Researcher: A target lysine, held between heavy-chain aspartates, is the landmark of this site. The target is a hypervirulence associated TUDOR domain-containing protein from Dikarya, possibly just one domain of it, and the binder is an antibody Fv.

Target: MSSPKYMEGQKVEYHPIGGEHSSRTSTSTGKIIRVITEPDAAGSARVTVNASPHDPRYEIENDNTGKRSAVKEDNIERAIE

Starting design: VH: EVQLQESGPSLVKPSQTLSLTCSVTGDSIKDSDWSWIRKFPGNKLEYMGYIDDEDITNYHPSLKSRISITRDTSKNQYYLQLNSVTTEDTATYYCARGEPYYWGQGTSVTVSS VL: DIVLTQSPATLSVTPGDSVSLSCRASQSISKDLHWYQQKSHESPRLLIKYAYLRESGIPSRFSGSGSGTDFTLSINSVETEDFGMYFCQQDKQLPLTFGGGTKLEIK

The predicted pose of the binder on its target:
């Protein structure tokens, strides 16, 4: 059983927008507010994300805008704190 | 540093429309959620609604039929319109950025004949 | 709507006392609970985000805890500048809602 790679409170560099990885130039920084491991509403728009323990979502508050979005682990480039 | 300043009338008559302006400095309004909150006599706070970076709005259900929040990014301002006011709309009105983390100074509005 | 119930309504204390302020949600809001301070004739000031994250510039005597439905704001060794109103606010579910407030006043 794998556990989530990132945890609440970590500062990260991440891609808040885009589905595929071809949009690598649009990174931002933010703080992980919540690690989501089951289906739940997330982000400022309260959209349901279909998370599981093996496919978690990370709800991140953007440092510049204050908006929240939930992203897949692959959308996080690195922890920066 | 982001600063928000409310402006508008301090006295509005019942059945009229309350119109307030929030002037924002220190950041662009293009990229965040911008909201209005009011504080009634007796210290009760009500979140009225917001406008986001795509001009999508979300309003408190009790106000949905008479509230409008709009923005003008060229002026770095956003606005509240509240139609058909009654004395129960007497409050201090705040603009705020986020959910709602950073608040303006507030402007007192009295609705009276 | 999610109802936030703050207790007590009023706390009368002497500077130097330590206090705890309660906020209870009518349903689980995870950690989506924020604390504000509002002094007389001022706008609210954010103290704590997401139950426990102290905002930049907020003294370390302020701390927050809790998850789910029960949340606490603690002030260790109250200072004279701390007197005023304290509000909790949730952003788990729309519409965003506030608690009724706790007034911290000098004994």
């Amino acid at each position: 059983m794998s556990s989530p790679k990132y945890m609440e409170g970590q500062k990260v560099e991440y891609h808040p927008i885009g589905g595929e990885h071809s949009s690598r130039t649009s990174t931002s920084t933010g703080k992980i507010i919540r690690v989501i491991t089951e289906p739940d509403a997330a982000g400022s728009a309260r959209v349901t994300v279909n998370a599981s323990p093996h496919d978690p979502r990370y709800e991140i508050e953007n440092d510049n805008t204050g908006k929240r979005s939930a992203v897949k682990e692959d959308n996080i480039e690195r922890a920066i704190e | 540093e982001v600063q928000l300043q409310e402006s508008g009338p301090s006295l509005v008559k019942p059945s009229q429309t309350l119109s307030l302006t929030c002037s924002v400095t220190g950041d662009s309004i293009k990229d965040s959620d911008w909201s209005w909150i009011r504080k009634f006599p007796g210290n009760k706070l009500e979140y009225m609604g917001y406008i986001d970076d795509e001009d999508i709005t979300n309003y408190h259900p009790s106000l949905k039929s008479r509230i409008s929040i709009t923005r003008d990014t060229s002026k770095n301002q956003y606005y509240l319109q509240l139609n058909s006011v009654t004395t129960e709309d007497t409050a201090t009105y705040y603009c705020a950025r986020g959910e709602p983390y950073y608040w303006g100074q507030g402007t007192s509005v009295t609705v009276s004949s | 709507d999610i109802v936030l119930t703050q207790s007590p309504a009023t706390l009368s204390v002497t500077p130097g006392d330590s206090v705890s302020l309660s906020c209870r949600a009518s349903q689980s809001i995870s950690k989506d609970l924020h604390w504000y301070q509002q002094k007389s004739h001022e706008s609210p000031r954010l103290l704590i985000k997401y139950a426990y994250l102290r905002e930049s510039g907020i003294p370390s005597r302020f701390s927050g805890s809790g998850s789910g439905t029960d949340f606490t704001l603690s002030i260790n060794s109250v200072e004279t500048e701390d007197f005023g109103m304290y509000f909790c606010q949730q952003d788990k579910q729309l519409p965003l809602t506030f608690g009724g407030g706790t007034k911290l006043e000098i004994k």

Modeller: Nothing here is measured: the structures and all effects on binding are computed. Numbering is sequential along each chain, with H: marking heavy-chain residues, L: light-chain residues and no prefix the target's. Your lysine is Lys67. Each mutant is compared with the parent, the best design so far.

Researcher: What happens with H:p.Asp53Trp?

Modeller: H:Asp53, in CDR-H2, forms a salt bridge with Lys67. Predicted affinity falls sharply, and the mutant cannot be placed reliably on the target. Lost charge, added bulk or both may be responsible. The starting design remains the parent.

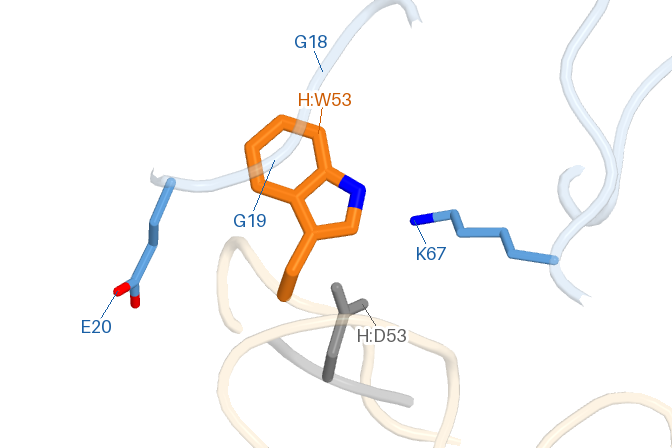
H:p.Asp53Trp, with the old side chain gray, the new one orange, and target residues including Glu20 and Lys67 blue. These views use one predicted model apiece and draw its polar contacts as dashes; only those that persist from model to model count as bonds in the text.

Researcher: And H:p.Asp33Glu?

Modeller: H:Asp33, in CDR-H1, lies against Lys67 and pairs with its charge. Predicted binding is weaker, with no dependable bound structure. Glutamate keeps the charge, so its extra length probably fits poorly.

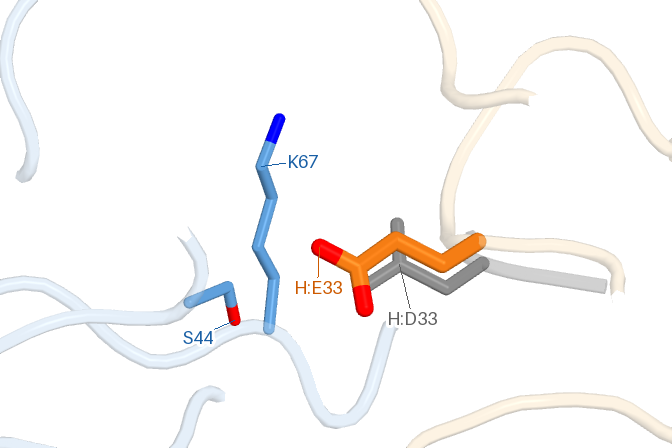
H:p.Asp33Glu beside target Ser44 and Lys67.

Researcher: What about H:p.Tyr50Phe/H:p.Glu99Ser?

Modeller: H:Tyr50 grazes Ser44, while H:Glu99 in CDR-H3 hydrogen-bonds to Ser44 and forms a salt bridge with Arg46. Predicted affinity rises, and this becomes the parent. H:Phe50 still grazes Ser44 and H:Ser99 has no lasting contact, but H:Asp33 gains a hydrogen bond to Ser44 and L:Lys92 a backbone hydrogen bond with Arg46. Neighbouring residues may settle better, though neither swap can be credited alone.

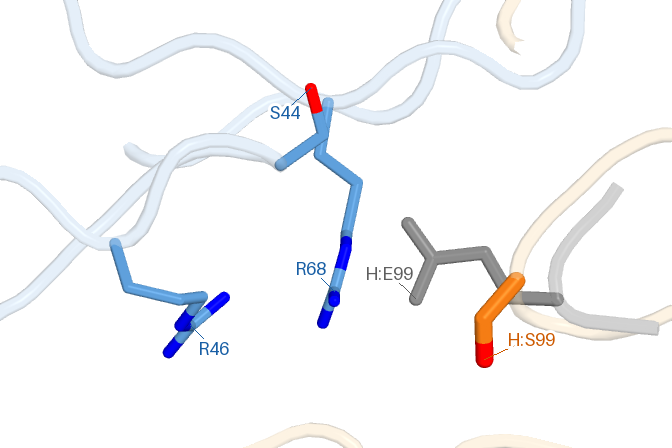
H:p.Glu99Ser with target Ser44, Arg46 and Arg68.

Researcher: How does L:p.Asp32Tyr/L:p.Leu94Trp fare?

Modeller: L:Asp32 in CDR-L1 forms salt bridges with Arg46 and Arg68 but sits near the similarly charged Glu59. L:Leu94 in CDR-L3 rests on Arg46. Predicted affinity is about unchanged, so the parent stays. L:Tyr32 lies against Arg34, Glu59 and Arg68, hydrogen-bonding to Arg34 and Glu59, while L:Trp94 only brushes Arg46. The new contacts may merely offset those surrendered.

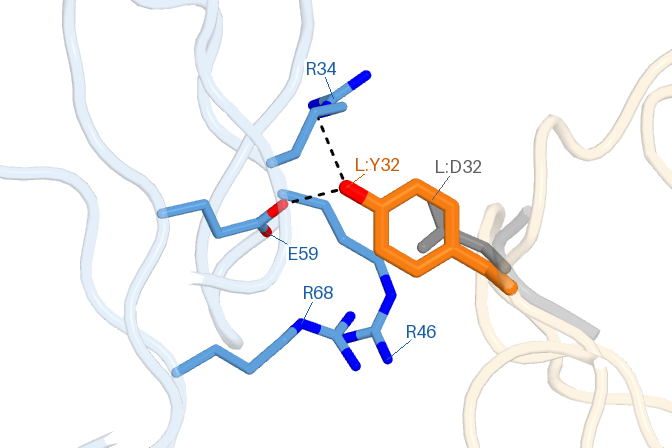
L:p.Asp32Tyr among target Arg34, Arg46, Glu59 and Arg68.

Researcher: What does H:p.Ser32Asn/L:p.Asp91Ser do?

Modeller: H:Ser32 in CDR-H1 hydrogen-bonds to the Thr65 backbone. L:Asp91 in CDR-L3 has a salt bridge with Arg68 and a backbone hydrogen bond with Arg46. The pair is predicted to impair binding severely, and no trustworthy complex emerges. A longer side chain by Thr65 or a missing charge by Arg68 could each contribute.

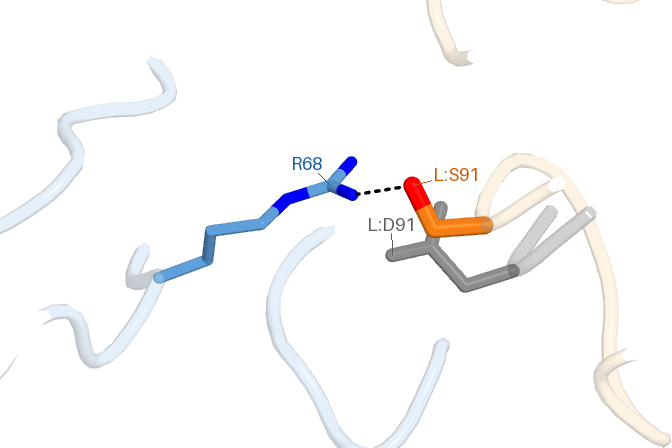
L:p.Asp91Ser next to target Arg68.

Researcher: And L:p.Lys31Asn/L:p.Lys92Tyr?

Modeller: L:Lys31 in CDR-L1 pairs with Glu8. L:Lys92 in CDR-L3 pairs with Asp40 and has its backbone bond with Arg46, though it lies near the positive charges of Arg34 and Arg46. The predicted effect is strongly negative, leaving the binding geometry uncertain. Removing the partners of these target acids is a plausible cause, but the swaps cannot be separated.

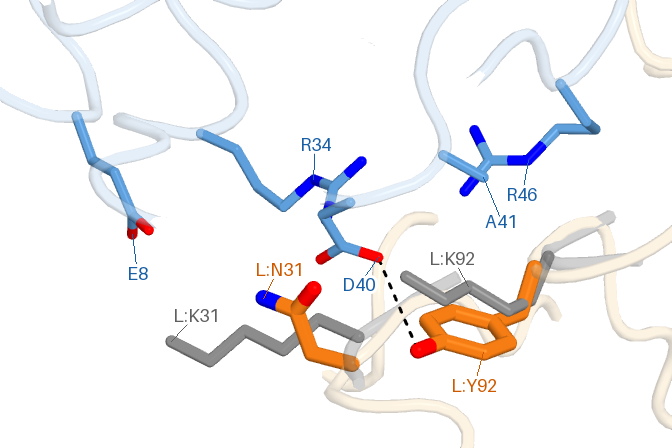
L:p.Lys31Asn/L:p.Lys92Tyr with target Glu8, Arg34, Asp40 and Arg46.

Researcher: What comes of H:p.Trp34Ala/L:p.Lys92Arg?

Modeller: H:Trp34 in CDR-H1 makes no consistent target contact, and L:Lys92 sits as just described. Predicted binding is much the same, and neither swap is kept. H:Ala34 also stays clear of the target. L:Arg92 retains the backbone bond but loses the Asp40 bridge, which may be dispensable or offset by new contacts from H:Asp27 to Asn64 and H:Phe50 to Ser44.

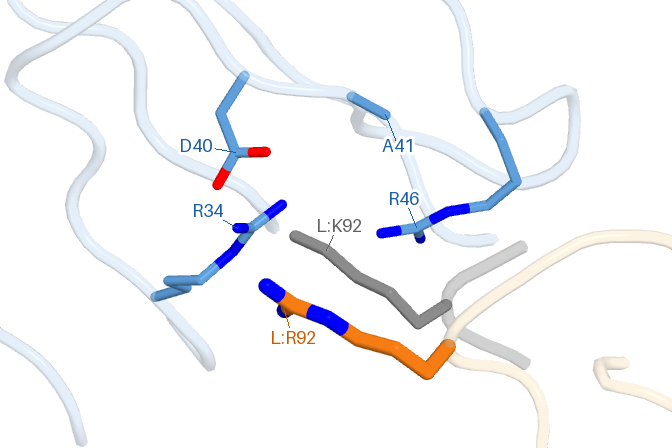
L:p.Lys92Arg near target Arg34, Asp40 and Arg46.

Researcher: How about L:p.Ser30Arg?

Modeller: L:Ser30, in CDR-L1, has no regular partner on the target. Predicted affinity increases, making this the parent. Arginine reaches Asp40 for a salt bridge and lies along Arg34, apparently gaining more than their like charges cost. Elsewhere, L:Asp91 adds a bridge to Arg46, and the charge of L:Lys92 no longer sits close to Arg34.

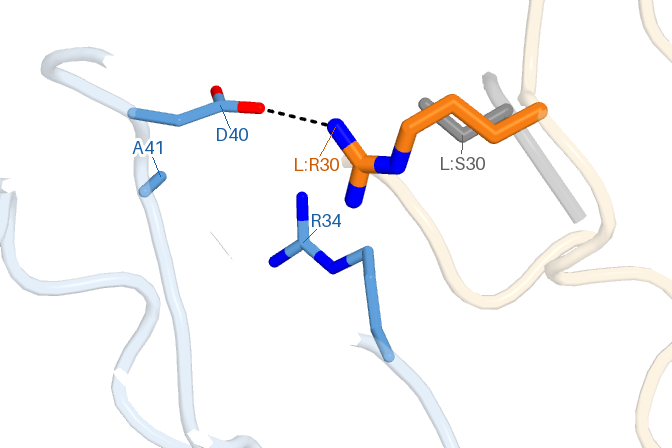
L:p.Ser30Arg with target Arg34, Asp40 and Ala41.

Researcher: What follows from H:p.Asp52Asn/L:p.Tyr50Arg?

Modeller: H:Asp52 only skims Lys67, whereas L:Tyr50 in CDR-L2 nestles against Ile33, Glu61 and Arg68 and hydrogen-bonds to Glu61. Predicted binding is far weaker. H:Asn52 makes no stable contact. L:Arg50 still meets Ile33 and Arg68, but loses Glu61 and puts positive charge beside Arg68. That is the likelier cause, although it is not isolated.

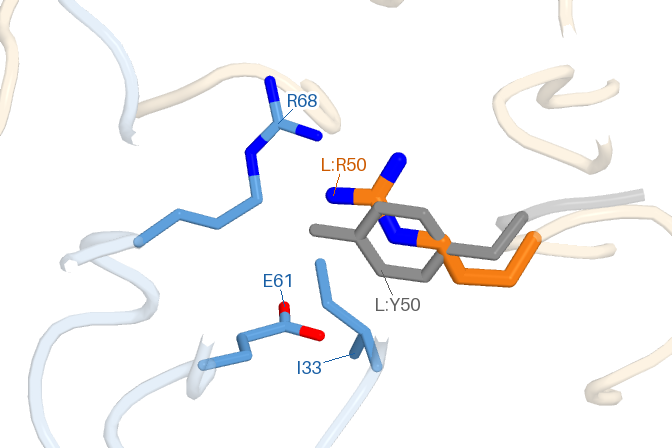
L:p.Tyr50Arg among target Ile33, Glu61 and Arg68.

Researcher: And L:p.Tyr52Phe, in the same loop?

Modeller: In the parent, L:Tyr52 hydrogen-bonds to Glu8. Predicted affinity holds roughly level, and tyrosine stays. Phenylalanine lacks the hydroxyl and loses the contact, suggesting that this bond adds little.

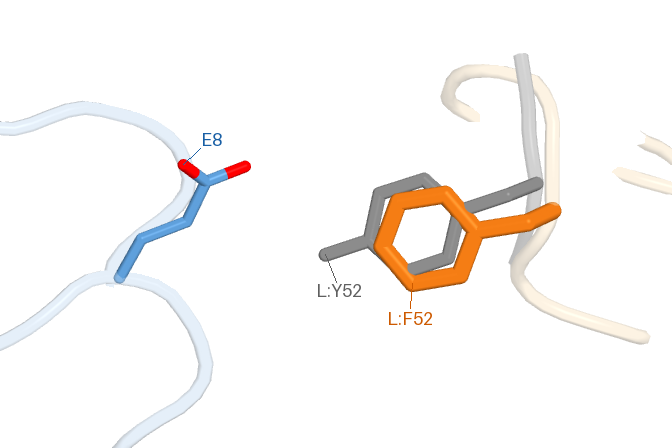
L:p.Tyr52Phe beside target Glu8.

Researcher: What about H:p.Asp53Ser/H:p.Pro100Tyr?

Modeller: H:Asp53 rests against Lys67 in a salt bridge, and H:Pro100 in CDR-H3 brushes Glu61. Predicted affinity decreases. H:Ser53 offers Lys67 only a hydrogen bond, and H:Tyr100 just reaches Gly66. Alongside the tryptophan mutant, this suggests Lys67 prefers a charged partner, though replacing proline could also alter the loop.

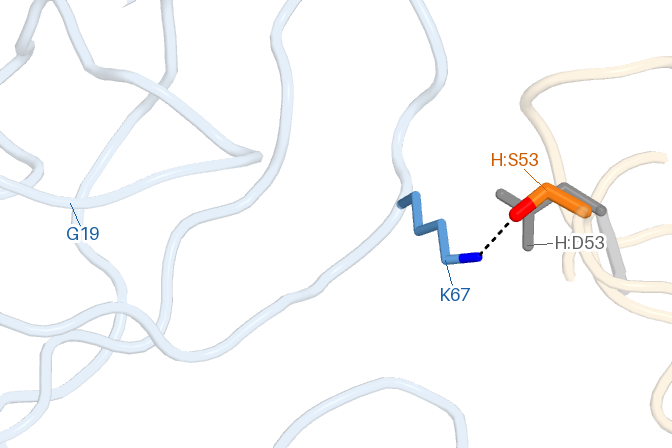
H:p.Asp53Ser with target Gly19 and Lys67.

Researcher: How does H:p.Asp31Gly/L:p.Leu53Met turn out?

Modeller: Both old residues make glancing contacts, H:Asp31 in CDR-H1 with Thr65 and Lys67, and L:Leu53 in CDR-L2 with target Lys31. The pair is predicted to improve binding and is carried forward. H:Gly31 stays peripheral and H:Asp33 loses its Ser44 bond, but L:Met53 settles against target Lys31 and Ile33. Its longer, flexible side chain may cover that strand better, although the glycine could also contribute.

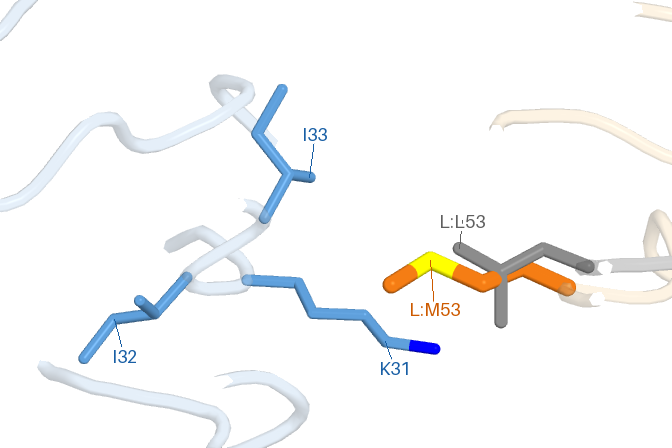
L:p.Leu53Met beside target Lys31, Ile32 and Ile33.

Researcher: What does L:p.Asp91Ser do by itself?

Modeller: L:Asp91 now forms salt bridges with Arg46 and Arg68, besides its backbone bond. The predicted effect is negative. Serine hydrogen-bonds to Arg68 and has backbone bonds with both arginines, and L:Asp32 picks up a bridge to Arg68. These seem an incomplete substitute for an acid at this position.

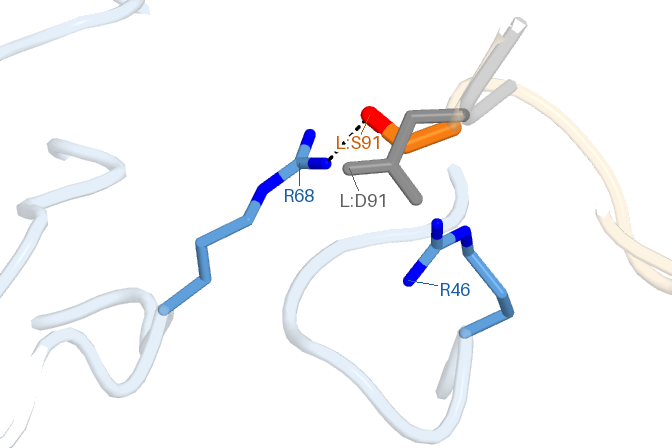
L:p.Asp91Ser with target Arg46 and Arg68.

Researcher: And L:p.Arg30Asn/L:p.Lys92Phe?

Modeller: L:Arg30 pairs with Asp40 and leans on Arg34, while L:Lys92 now only grazes Arg46. Predicted affinity falls steeply, with no convincing bound arrangement. Neither position can now offer Asp40 a positive charge, which may matter. An aromatic replacement for L:Lys92 may also fit badly, but it never appears alone.

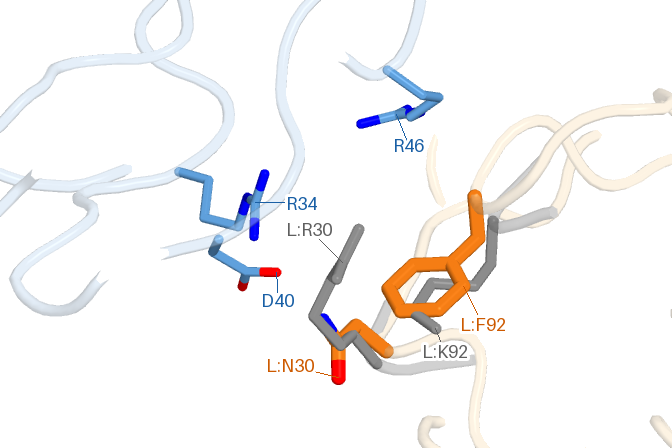
L:p.Arg30Asn/L:p.Lys92Phe near target Arg34, Asp40 and Arg46.

Researcher: What happens with L:p.Arg30Tyr/L:p.Asp91Phe?

Modeller: The parent's L:Arg30 bridges to Asp40, and its L:Asp91 to Arg46 and Arg68. Predicted binding is much weaker. L:Tyr30 lies against Arg34 and L:Phe91 against Arg68, but those salt bridges vanish. Ring packing apparently cannot replace the charge pairing, though each swap's share is unclear.

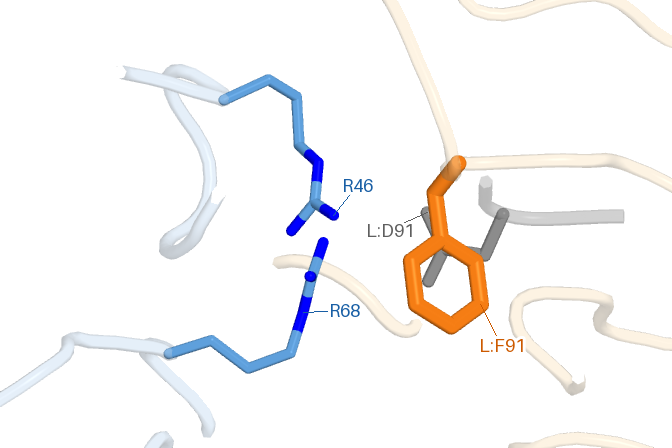
L:p.Asp91Phe beside target Arg46 and Arg68.

Researcher: How about L:p.Asp91Tyr?

Modeller: This replaces the same partner of Arg46 and Arg68, with no other swap. Predicted affinity decreases greatly. Tyrosine presses against both arginines and keeps the backbone bond, but cannot balance their charge. L:Lys31 also loses its Glu8 bridge and L:Arg30 its packing with Arg34. Bulk may disturb the wider interface, which would explain why serine costs less.

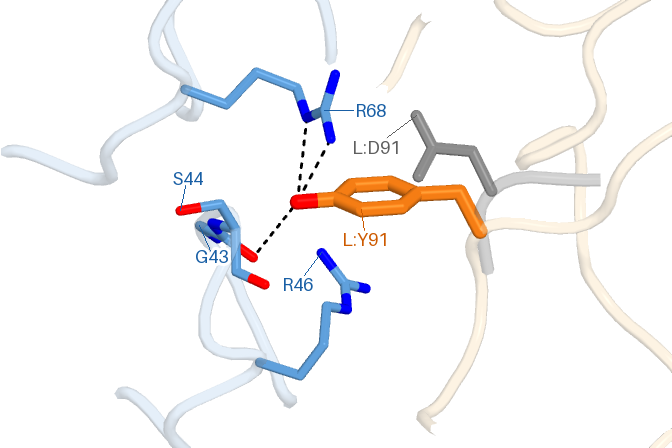
L:p.Asp91Tyr with target Ser44, Arg46 and Arg68.

Researcher: And H:p.Arg97Val?

Modeller: H:Arg97, in CDR-H3, hydrogen-bonds to the Asn64 backbone. The swap is predicted to impair binding. Valine makes no persistent contact, and despite some gains nearby, H:Ser32 loses its Thr65 bond and H:Asp53 its Lys67 bridge. The arginine may help position the heavy-chain loops as well as touching the target.

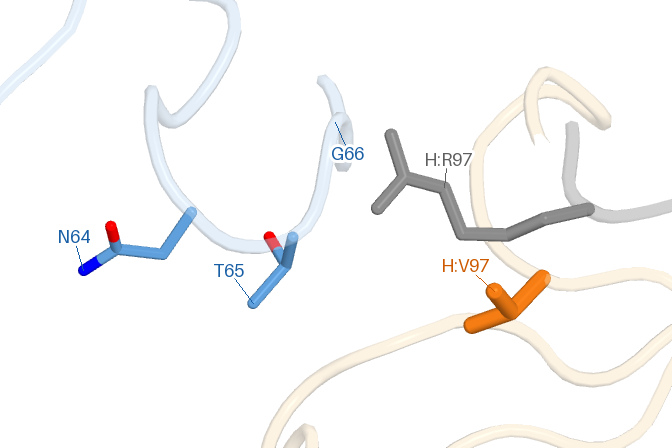
H:p.Arg97Val near target Asn64, Thr65 and Gly66.

Researcher: Which design is best overall?

Modeller: The one carrying H:p.Asp31Gly/H:p.Tyr50Phe/H:p.Glu99Ser/L:p.Ser30Arg/L:p.Leu53Met. Its predicted binding is far stronger than the starting design's, and its interface is modelled with confidence.

Final design: VH: EVQLQESGPSLVKPSQTLSLTCSVTGDSIKGSDWSWIRKFPGNKLEYMGFIDDEDITNYHPSLKSRISITRDTSKNQYYLQLNSVTTEDTATYYCARGSPYYWGQGTSVTVSS VL: DIVLTQSPATLSVTPGDSVSLSCRASQSIRKDLHWYQQKSHESPRLLIKYAYMRESGIPSRFSGSGSGTDFTLSINSVETEDFGMYFCQQDKQLPLTFGGGTKLEIK

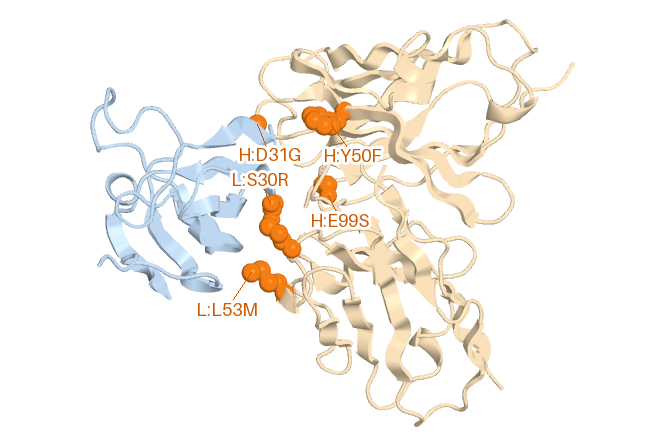
The final complex, with the target pale blue, the binder pale orange and side chains that differ from the start as orange spheres.

Researcher: So what does this target want from a binder?

Modeller: The predictions favor short acidic side chains facing its basic residues: L:Asp91 at Arg46 and Arg68, and H:Asp33 and H:Asp53 at Lys67. They also favor a long positive side chain, L:Arg30, reaching Asp40. The best design likewise pairs L:Lys31 with Glu8 and framework L:Lys49 with Glu61, though neither is changed alone.

Around those charges, the favored design covers Ile33 with aromatic L:Tyr50 and flexible, nonpolar L:Met53, and rests L:Leu94 on Arg46. H:Arg97 and small, polar H:Ser32 hold the backbone of Asn64 and Thr65. Not every polar contact seems necessary, since the bond from L:Tyr52 and the bridge from H:Glu99 are both lost in mutants with no predicted penalty.

The predictions argue against neutral, and especially aromatic, replacements for L:Asp91, against bulk or lost charge at H:Asp53, against lengthening H:Asp33 and against valine for H:Arg97. More tentatively, because the evidence comes from paired swaps, avoid a positive charge in place of L:Tyr50 and avoid stripping the basic residues that face Glu8 and Asp40.